The target is a CBS domain-containing protein from Gammaproteobacteria, and the sequence used here may be just one domain of it. The binder is a 121-residue nanobody.

Target sequence: MRSTAVKDHISKIHLVFNPDMDVTNAINKLVELKINAAPVVNDQGDVVGLLTERDCLSAALKSGYFAESVGKVSDFMSKDVRLIEADESILHVAEQAEHERLKQYLVLDENRLIGYLGHHEILKALIVLRGAV

Starting nanobody: EVQLVESGGGLVQPGGSLRLSCAASGRTSKIKISGWFRQAPGKGRELVASIFIPVGLTYYPDSVEGRFTISRDNAKRMVYLQMNSLRAEDTAVYYCAASQDGYDFEDLDYWGQGTQVTVSS

The two are predicted to dock like this:
């Protein structure tokens, strides 16, 4: 299947954080479940960021190790997360990501979060759509 | 406090379909996560479908993706699991679960009593 729709190239989400959650607890959940990123959603249902493995590494380095609380998820999360629609073209998104120096995207379908799209997902999709001959 | 009651389980042939229902009562307006779990004899309980309600996010493990669908009817306070293309390995007790303030789709606060699904000839 050679769909250009973003929804056919996303990664699944099954862990969500609150911005006020202790970042150490959030990091422990990412490690426990072997998840490399999770969206951050406030009590109003707004997506306000994304907490990634890189953000967790930054938190760990600032704390000197994960022995103590060092702040909230909102203090370390990536706020520069784009929201895109499920039916947008992956080719258009790839061009936009190159121009904006490849950002992470959260994907909506009729105002419902359905997954995320990072550089890995975009590159994989471009390879599939290009077809190796 | 939230109470959950499952129904719709039964015996079905391989390749068949079933729709499980979960009726919720009590303080249901604060539920953020609804999910379905199953437990086969001698095995641990596993998540098979969930929805994170504030943004409508659904999750399915690979073993059921494309075959199972979770849905909600908020007006009726119902959560459903549509199970298609059933296989013998889907035989289990199925539980409805929910949480008001959890963030982990695998660790939910409220549980139903379960309904048996058996897939055999």
């Amino acid at each position: 299947m050679r769909s250009t729709a973003v929804k056919d190239h996303i990664s699944k989400i099954h862990l969500v954080f609150n911005p006020d959650m202790d970042v150490t607890n959030a990091i422990n959940k990412l490690v426990e479940l072997k998840i490399n990123a999770a969206p951050v959603v406030n009590d109003q249902g707004d997506v306000v960021g994304l907490l990634t493995e890189r953000d967790c590494l930054s938190a760990a380095l600032k704390s000197g190790y994960f022995a103590e609380s060092v702040g909230k998820v909102s203090d370390f999360m990536s706020k520069d997360v784009r929201l895109i629609e499920a039916d947008e073209s992956i080719l258009h998104v790839a061009e936009q990501a190159e121009h904006e120096r490849l950002k992470q995207y959260l994907v909506l379908d009729e105002n419902r979060l359905i997954g995320y799209l990072g550089h890995h997902e975009i590159l994989k999709a471009l390879i599939v759509l290009r077809g190796a001959v | 406090e939230v109470q959950l009651v499952e129904s719709g389980g039964g015996l079905v042939q391989p390749g068949g379909s079933l729709r499980l229902s979960c009726a919720a009562s009590g303080r249901t307006s604060k539920i953020k996560i609804s999910g379905w779990f199953r437990q086969a004899p001698g095995k641990g309980r596993e998540l098979v479908a969930s929805i994170f309600i504030p943004v409508g996010l659904t999750y399915y493990p690979d073993s059921v993706e494309g075959r199972f669908t979770i849905s909600r009817d908020n007006a009726k306070r119902m959560v459903y699991l549509q199970m298609n293309s059933l296989r013998a390995e889907d035989t289990a007790v199925y539980y409805c679960a929910a949480s008001q303030d959890g963030y982990d789709f695998e660790d939910l606060d409220y549980w139903g009593q379960g309904t048996q699904v058996t897939v055999s000839s």

The site centres on a target loop running from K12 to F17. Around it lie M21, the helix residues K29 and L33, the stretch from V41 to V47, and a strand carrying R112, L113 and I114. Numbering is sequential along each chain and follows no antibody scheme. All structures here, and all judgements of whether binding rises, falls or holds, are computed rather than measured. Each variant is compared with the parent, meaning the best design so far, and every substitution is in the binder.

Does P54K hurt binding? Yes, it is predicted to. P54, in CDR2, only grazes target G45, yet the lysine variant cannot be placed on the target with confidence. So slight a contact explains little, though proline may help shape the loop in this parent.

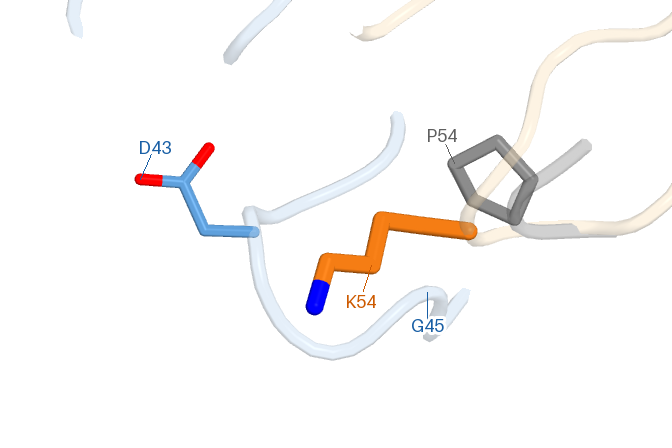
P54K beside target D43 and G45, with the old side chain in gray, the new one in orange and target residues in blue. Dashes in these pictures mark polar contacts in a single prediction; the description keeps to bonds found in a majority of the models.

Is the F52W+G56W+Y59Q+Y103N variant worse at binding than the parent? Yes, it is predicted to be worse. In the parent's CDR2, F52 rests on target V16 and V41, G56 makes a backbone hydrogen bond to R112, and Y59 lies against K12 and H14. In CDR3, Y103 touches target V16, F17 and N18. The variant has no reliable modelled arrangement. Two tryptophans may crowd the interface, but no single substitution can be blamed.

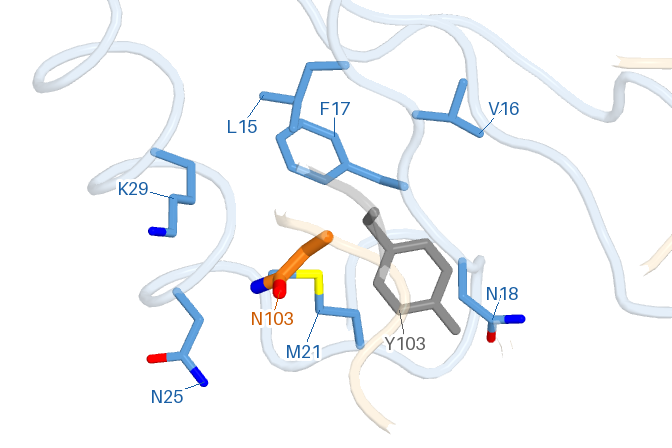
Y103N with target L15 to N18, M21, N25 and K29.

Is L57P+Y59R an upgrade? No, it is a predicted downgrade, with no dependable binding geometry. Binder L57 normally sits on a hydrophobic patch formed by target I13, L113 and I114. Proline could reduce that packing and strain the backbone, while arginine at 59 would bring positive charge near target K12. Either might be responsible.

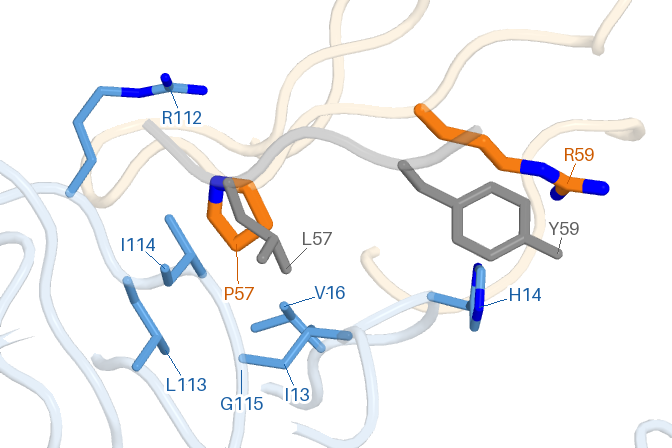
L57P+Y59R with nearby target residues including I13, H14, L113 and I114.

Could D104N+F105I give the binder a tighter hold? No, the predicted hold is looser, and the modelled placement is uncertain. In the parent's CDR3, D104 forms a salt bridge with target K29, and F105 covers H14 and V16. The pair removes both the charge needed for that bridge and a broad aromatic ring.

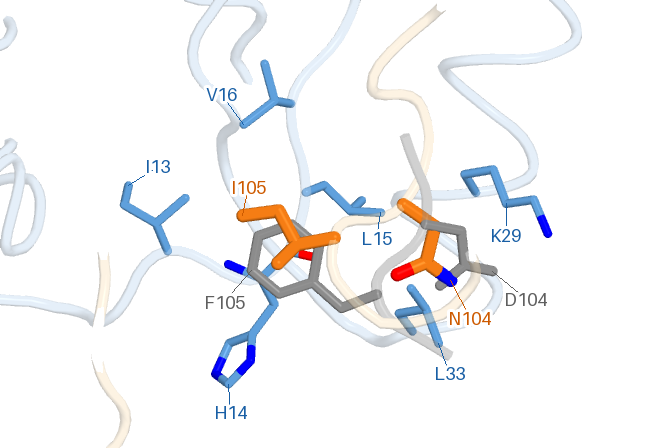
D104N+F105I with target I13 to V16, K29 and L33.

Does F105I alone show enhanced affinity? No, predicted affinity is diminished, again without a trustworthy model of the complex. This substitution is therefore enough to set the parent back even with D104 retained. Isoleucine may fit target H14 and V16 less well than the flat ring does, at least with these neighbouring residues.

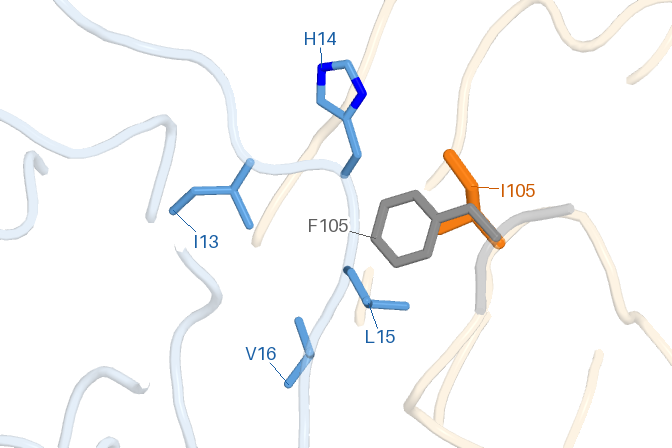
F105I beside target I13, H14, L15 and V16.

Is there any binding penalty from K32R+Y59R? Yes, a penalty is predicted, and the binder's position becomes uncertain. K32, in CDR1, forms a salt bridge with target D43, which arginine could in principle preserve. Suspicion falls more on trading the Y59 ring for a positive charge beside target K12, although that substitution is not tested alone.

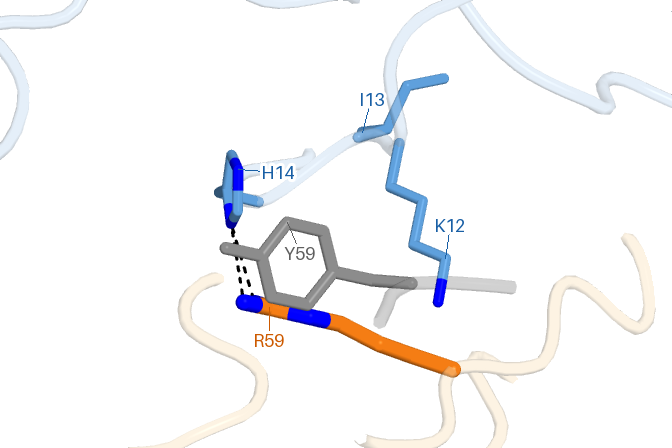
Y59R beside target K12, I13 and H14.

Does F52G+F105N hurt binding? Yes, the prediction is weaker binding, with no convincing docked structure. Both phenylalanines touch target V16, with F52 also reaching V41 and F105 reaching H14. Glycine has no side chain and asparagine is small and polar, so the pair probably strips away too much nonpolar contact.

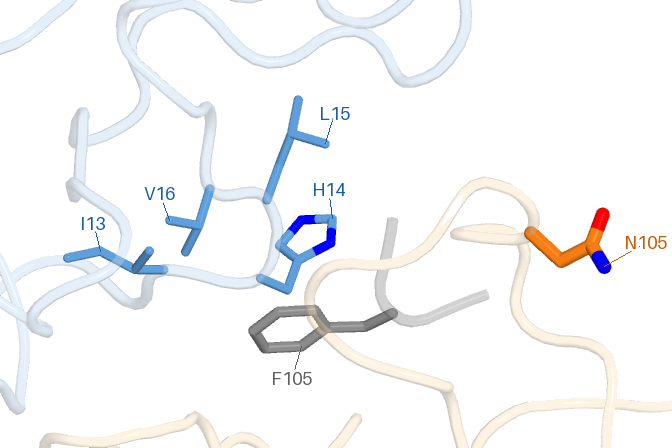
F105N near target I13 to V16, with the variant laid onto the parent's pose.

Is the Y103T variant worse at binding than the parent? No, it is predicted to be better, and it becomes the new parent. Threonine keeps the hydrogen bond between the binder's backbone and that of target V16, and still touches F17. It gives up packing against V16 and N18 and reaches M21, while binder V55 loses touch with target V41. The backbone bond needs no ring, and a compact side chain may sit more comfortably here.

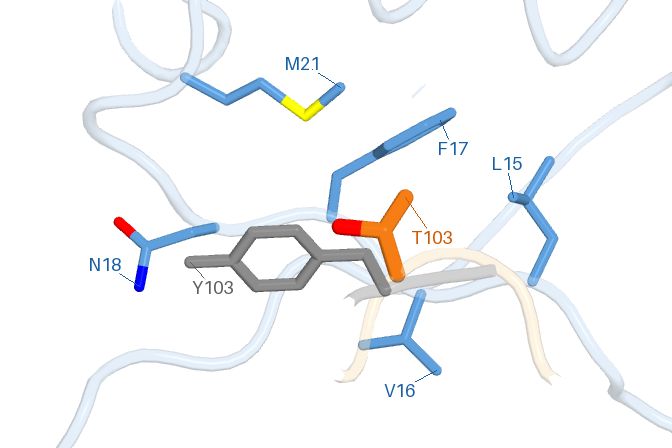
Y103T with target L15 to N18 and M21.

Is P54K+T58R+D104Y+F105V an upgrade? Yes, it is a predicted upgrade, and all four substitutions are carried forward. Y104 exchanges the salt bridge with target K29 for packing against H14, L15, K29 and L33. V105 keeps the parent's contact and backbone hydrogen bond with target H14 but lets go of V16. K54 merely brushes target D43 and G45, and R58 puts a positive charge near target R112, where threonine had no lasting contact.

Elsewhere, binder F52 shifts from target V41 toward H14 and L15, binder V55 regains V41 and leaves G45, and the bridge from binder K32 to target D43 disappears. The broad contact made by Y104 is a plausible source of the gain, but no variant isolates it. Notice that P54K and a branched aliphatic residue at 105 each fare poorly alone in the starting design, so context appears to matter.

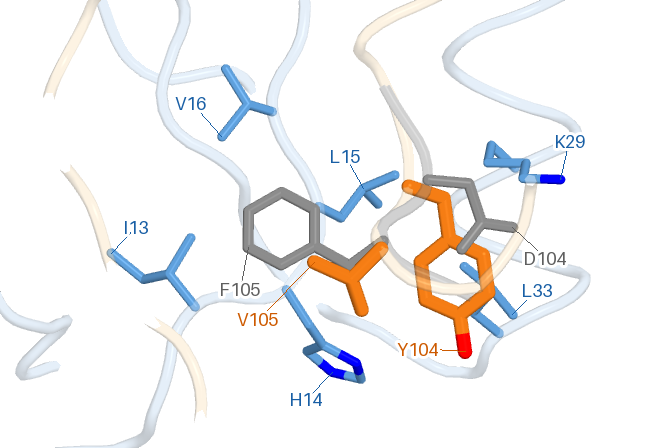
D104Y+F105V with target I13 to V16, K29 and L33.

Could I53V give the binder a tighter hold? No, the predicted hold stays similar, and the parent is kept. Neither residue at this CDR2 position makes lasting contact with the target, so removing one methyl group probably leaves the interface undisturbed.

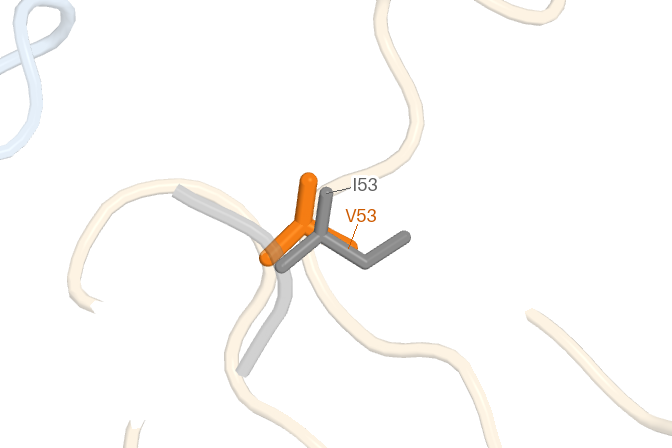
I53V, with no target residue close enough to be drawn.

Does the Q100F variant show enhanced affinity? No, predicted affinity is comparable, and Q100 stays. This CDR3 position has no consistent target contact before or after, so the added ring seems to have nothing to bind.

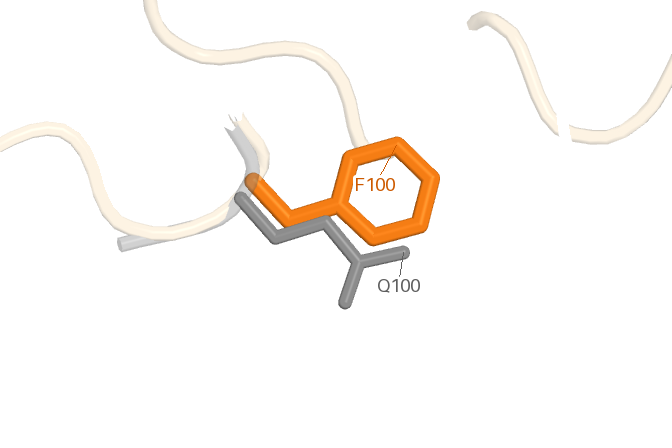
Q100F, with no target residue near enough to show.

Is there any binding penalty from Y59D? Yes, a penalty is predicted. Aspartate still touches target K12 and H14, and even adds a salt bridge to the first and a hydrogen bond to the second, so the contacts do not explain the result. Perhaps those bonds fail to repay the loss of the ring and the cost of pulling water off a charged group. Target K12 also already has two acidic partners in the binder's framework, D62 and E65.

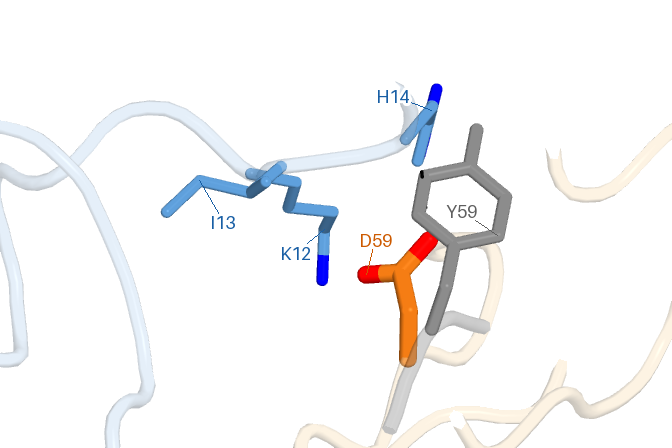
Y59D beside target K12, I13 and H14.

Does K32N+R58H hurt binding? No, it is predicted to help, and this variant becomes the parent. K32 has only a marginal contact with target D43 by now, and N32 has no steady one. H58 makes no regular contact either, but it removes the arginine charge beside target R112. Binder T103 also settles against target M21 again. Relief of repulsion is a reasonable inference, although the two substitutions are not separated.

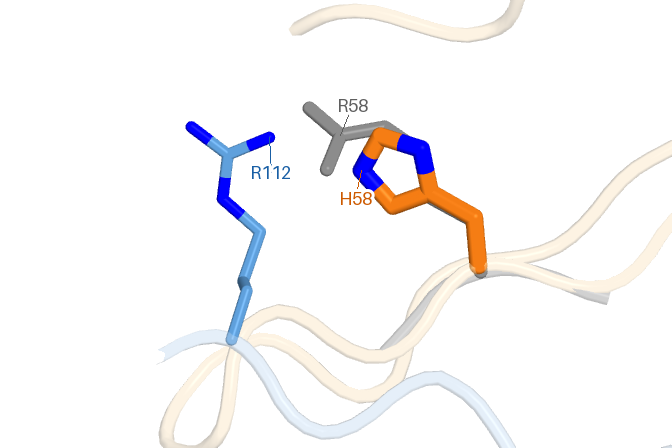
R58H beside target R112.

Is the V105R variant worse at binding than the parent? Yes, it is predicted to be far worse. Arginine still touches target H14, but the backbone hydrogen bond to that residue is gone. A long, charged side chain may be hard to accommodate here without pulling the two backbones apart.

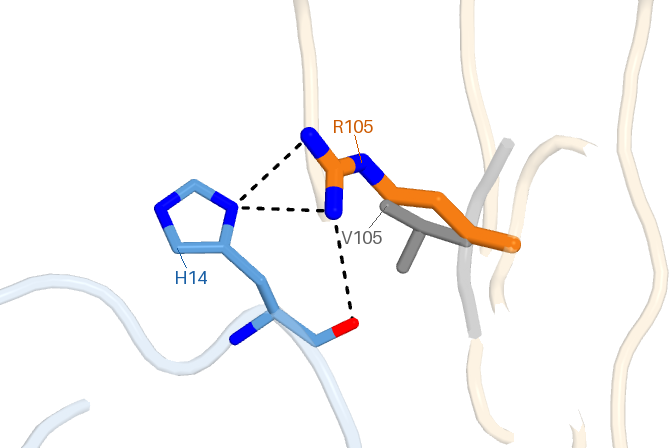
V105R beside target H14.

Is L57Y+Y59F+G102D+Y104K an upgrade? No, it is a large predicted downgrade, and no credible complex emerges. Tyrosine may be too bulky where L57 meets target I13, L113 and I114. Position 59 loses its hydroxyl, and G102, which skims target V16, gains a charge. Lysine replaces the ring that lies on target H14 and L33 and could repel nearby K29. The individual effects cannot be disentangled.

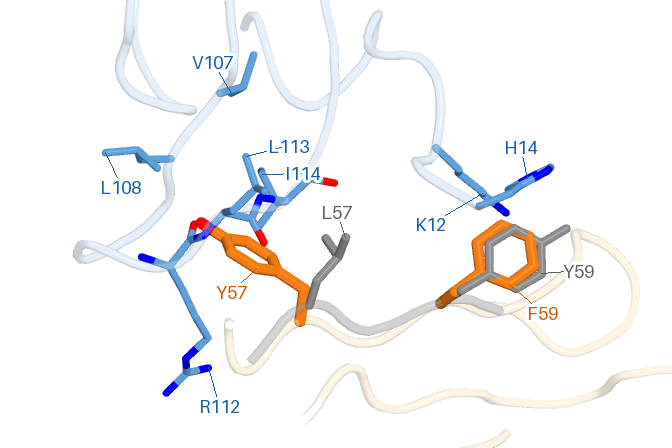
L57Y+Y59F near target residues including K12, H14 and R112 to I114, with the variant laid onto the parent's pose.

The best design overall carries K32N+P54K+T58H+Y103T+D104Y+F105V. It is predicted to bind far better than the starting nanobody, and its interface is modelled with confidence.

Final nanobody: EVQLVESGGGLVQPGGSLRLSCAASGRTSKINISGWFRQAPGKGRELVASIFIKVGLHYYPDSVEGRFTISRDNAKRMVYLQMNSLRAEDTAVYYCAASQDGTYVEDLDYWGQGTQVTVSS

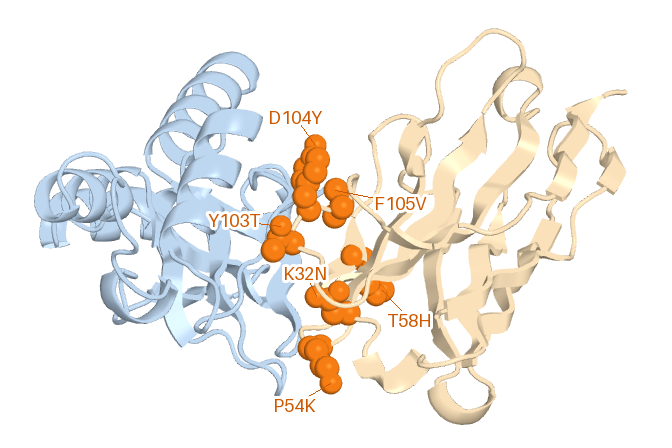
The whole final complex, with the target in pale blue, the binder in pale orange and side chains that differ from the start as orange spheres.

The predictions favor a binder whose CDR3 pairs backbone to backbone with the target loop, through binder 103 to V16 and binder 105 to H14. Compact threonine suits 103, against target F17 and M21. Tyrosine at 104, on H14 and L33, is favored in combination with valine at 105, while binder D107 supplies the salt bridge to K29.

In CDR2, the favored design keeps aromatic F52 on target H14, L15 and V16, and aromatic Y59 on K12 and H14. Aliphatic V55 and L57 cover the hydrophobic surface of target V41, I13, L113 and I114. The framework holds target K12 through the backbone of Y60 and the acidic D62 and E65.

The predictions argue against arginine at binder 105 and aspartate at 59. Less directly, they discourage positive charge at 58, 59 or 104, near the target's own basic residues, and replacing F52 or L57. The substitutions tried at 53 and 100, which make no steady contact with the target, offer no predicted gain.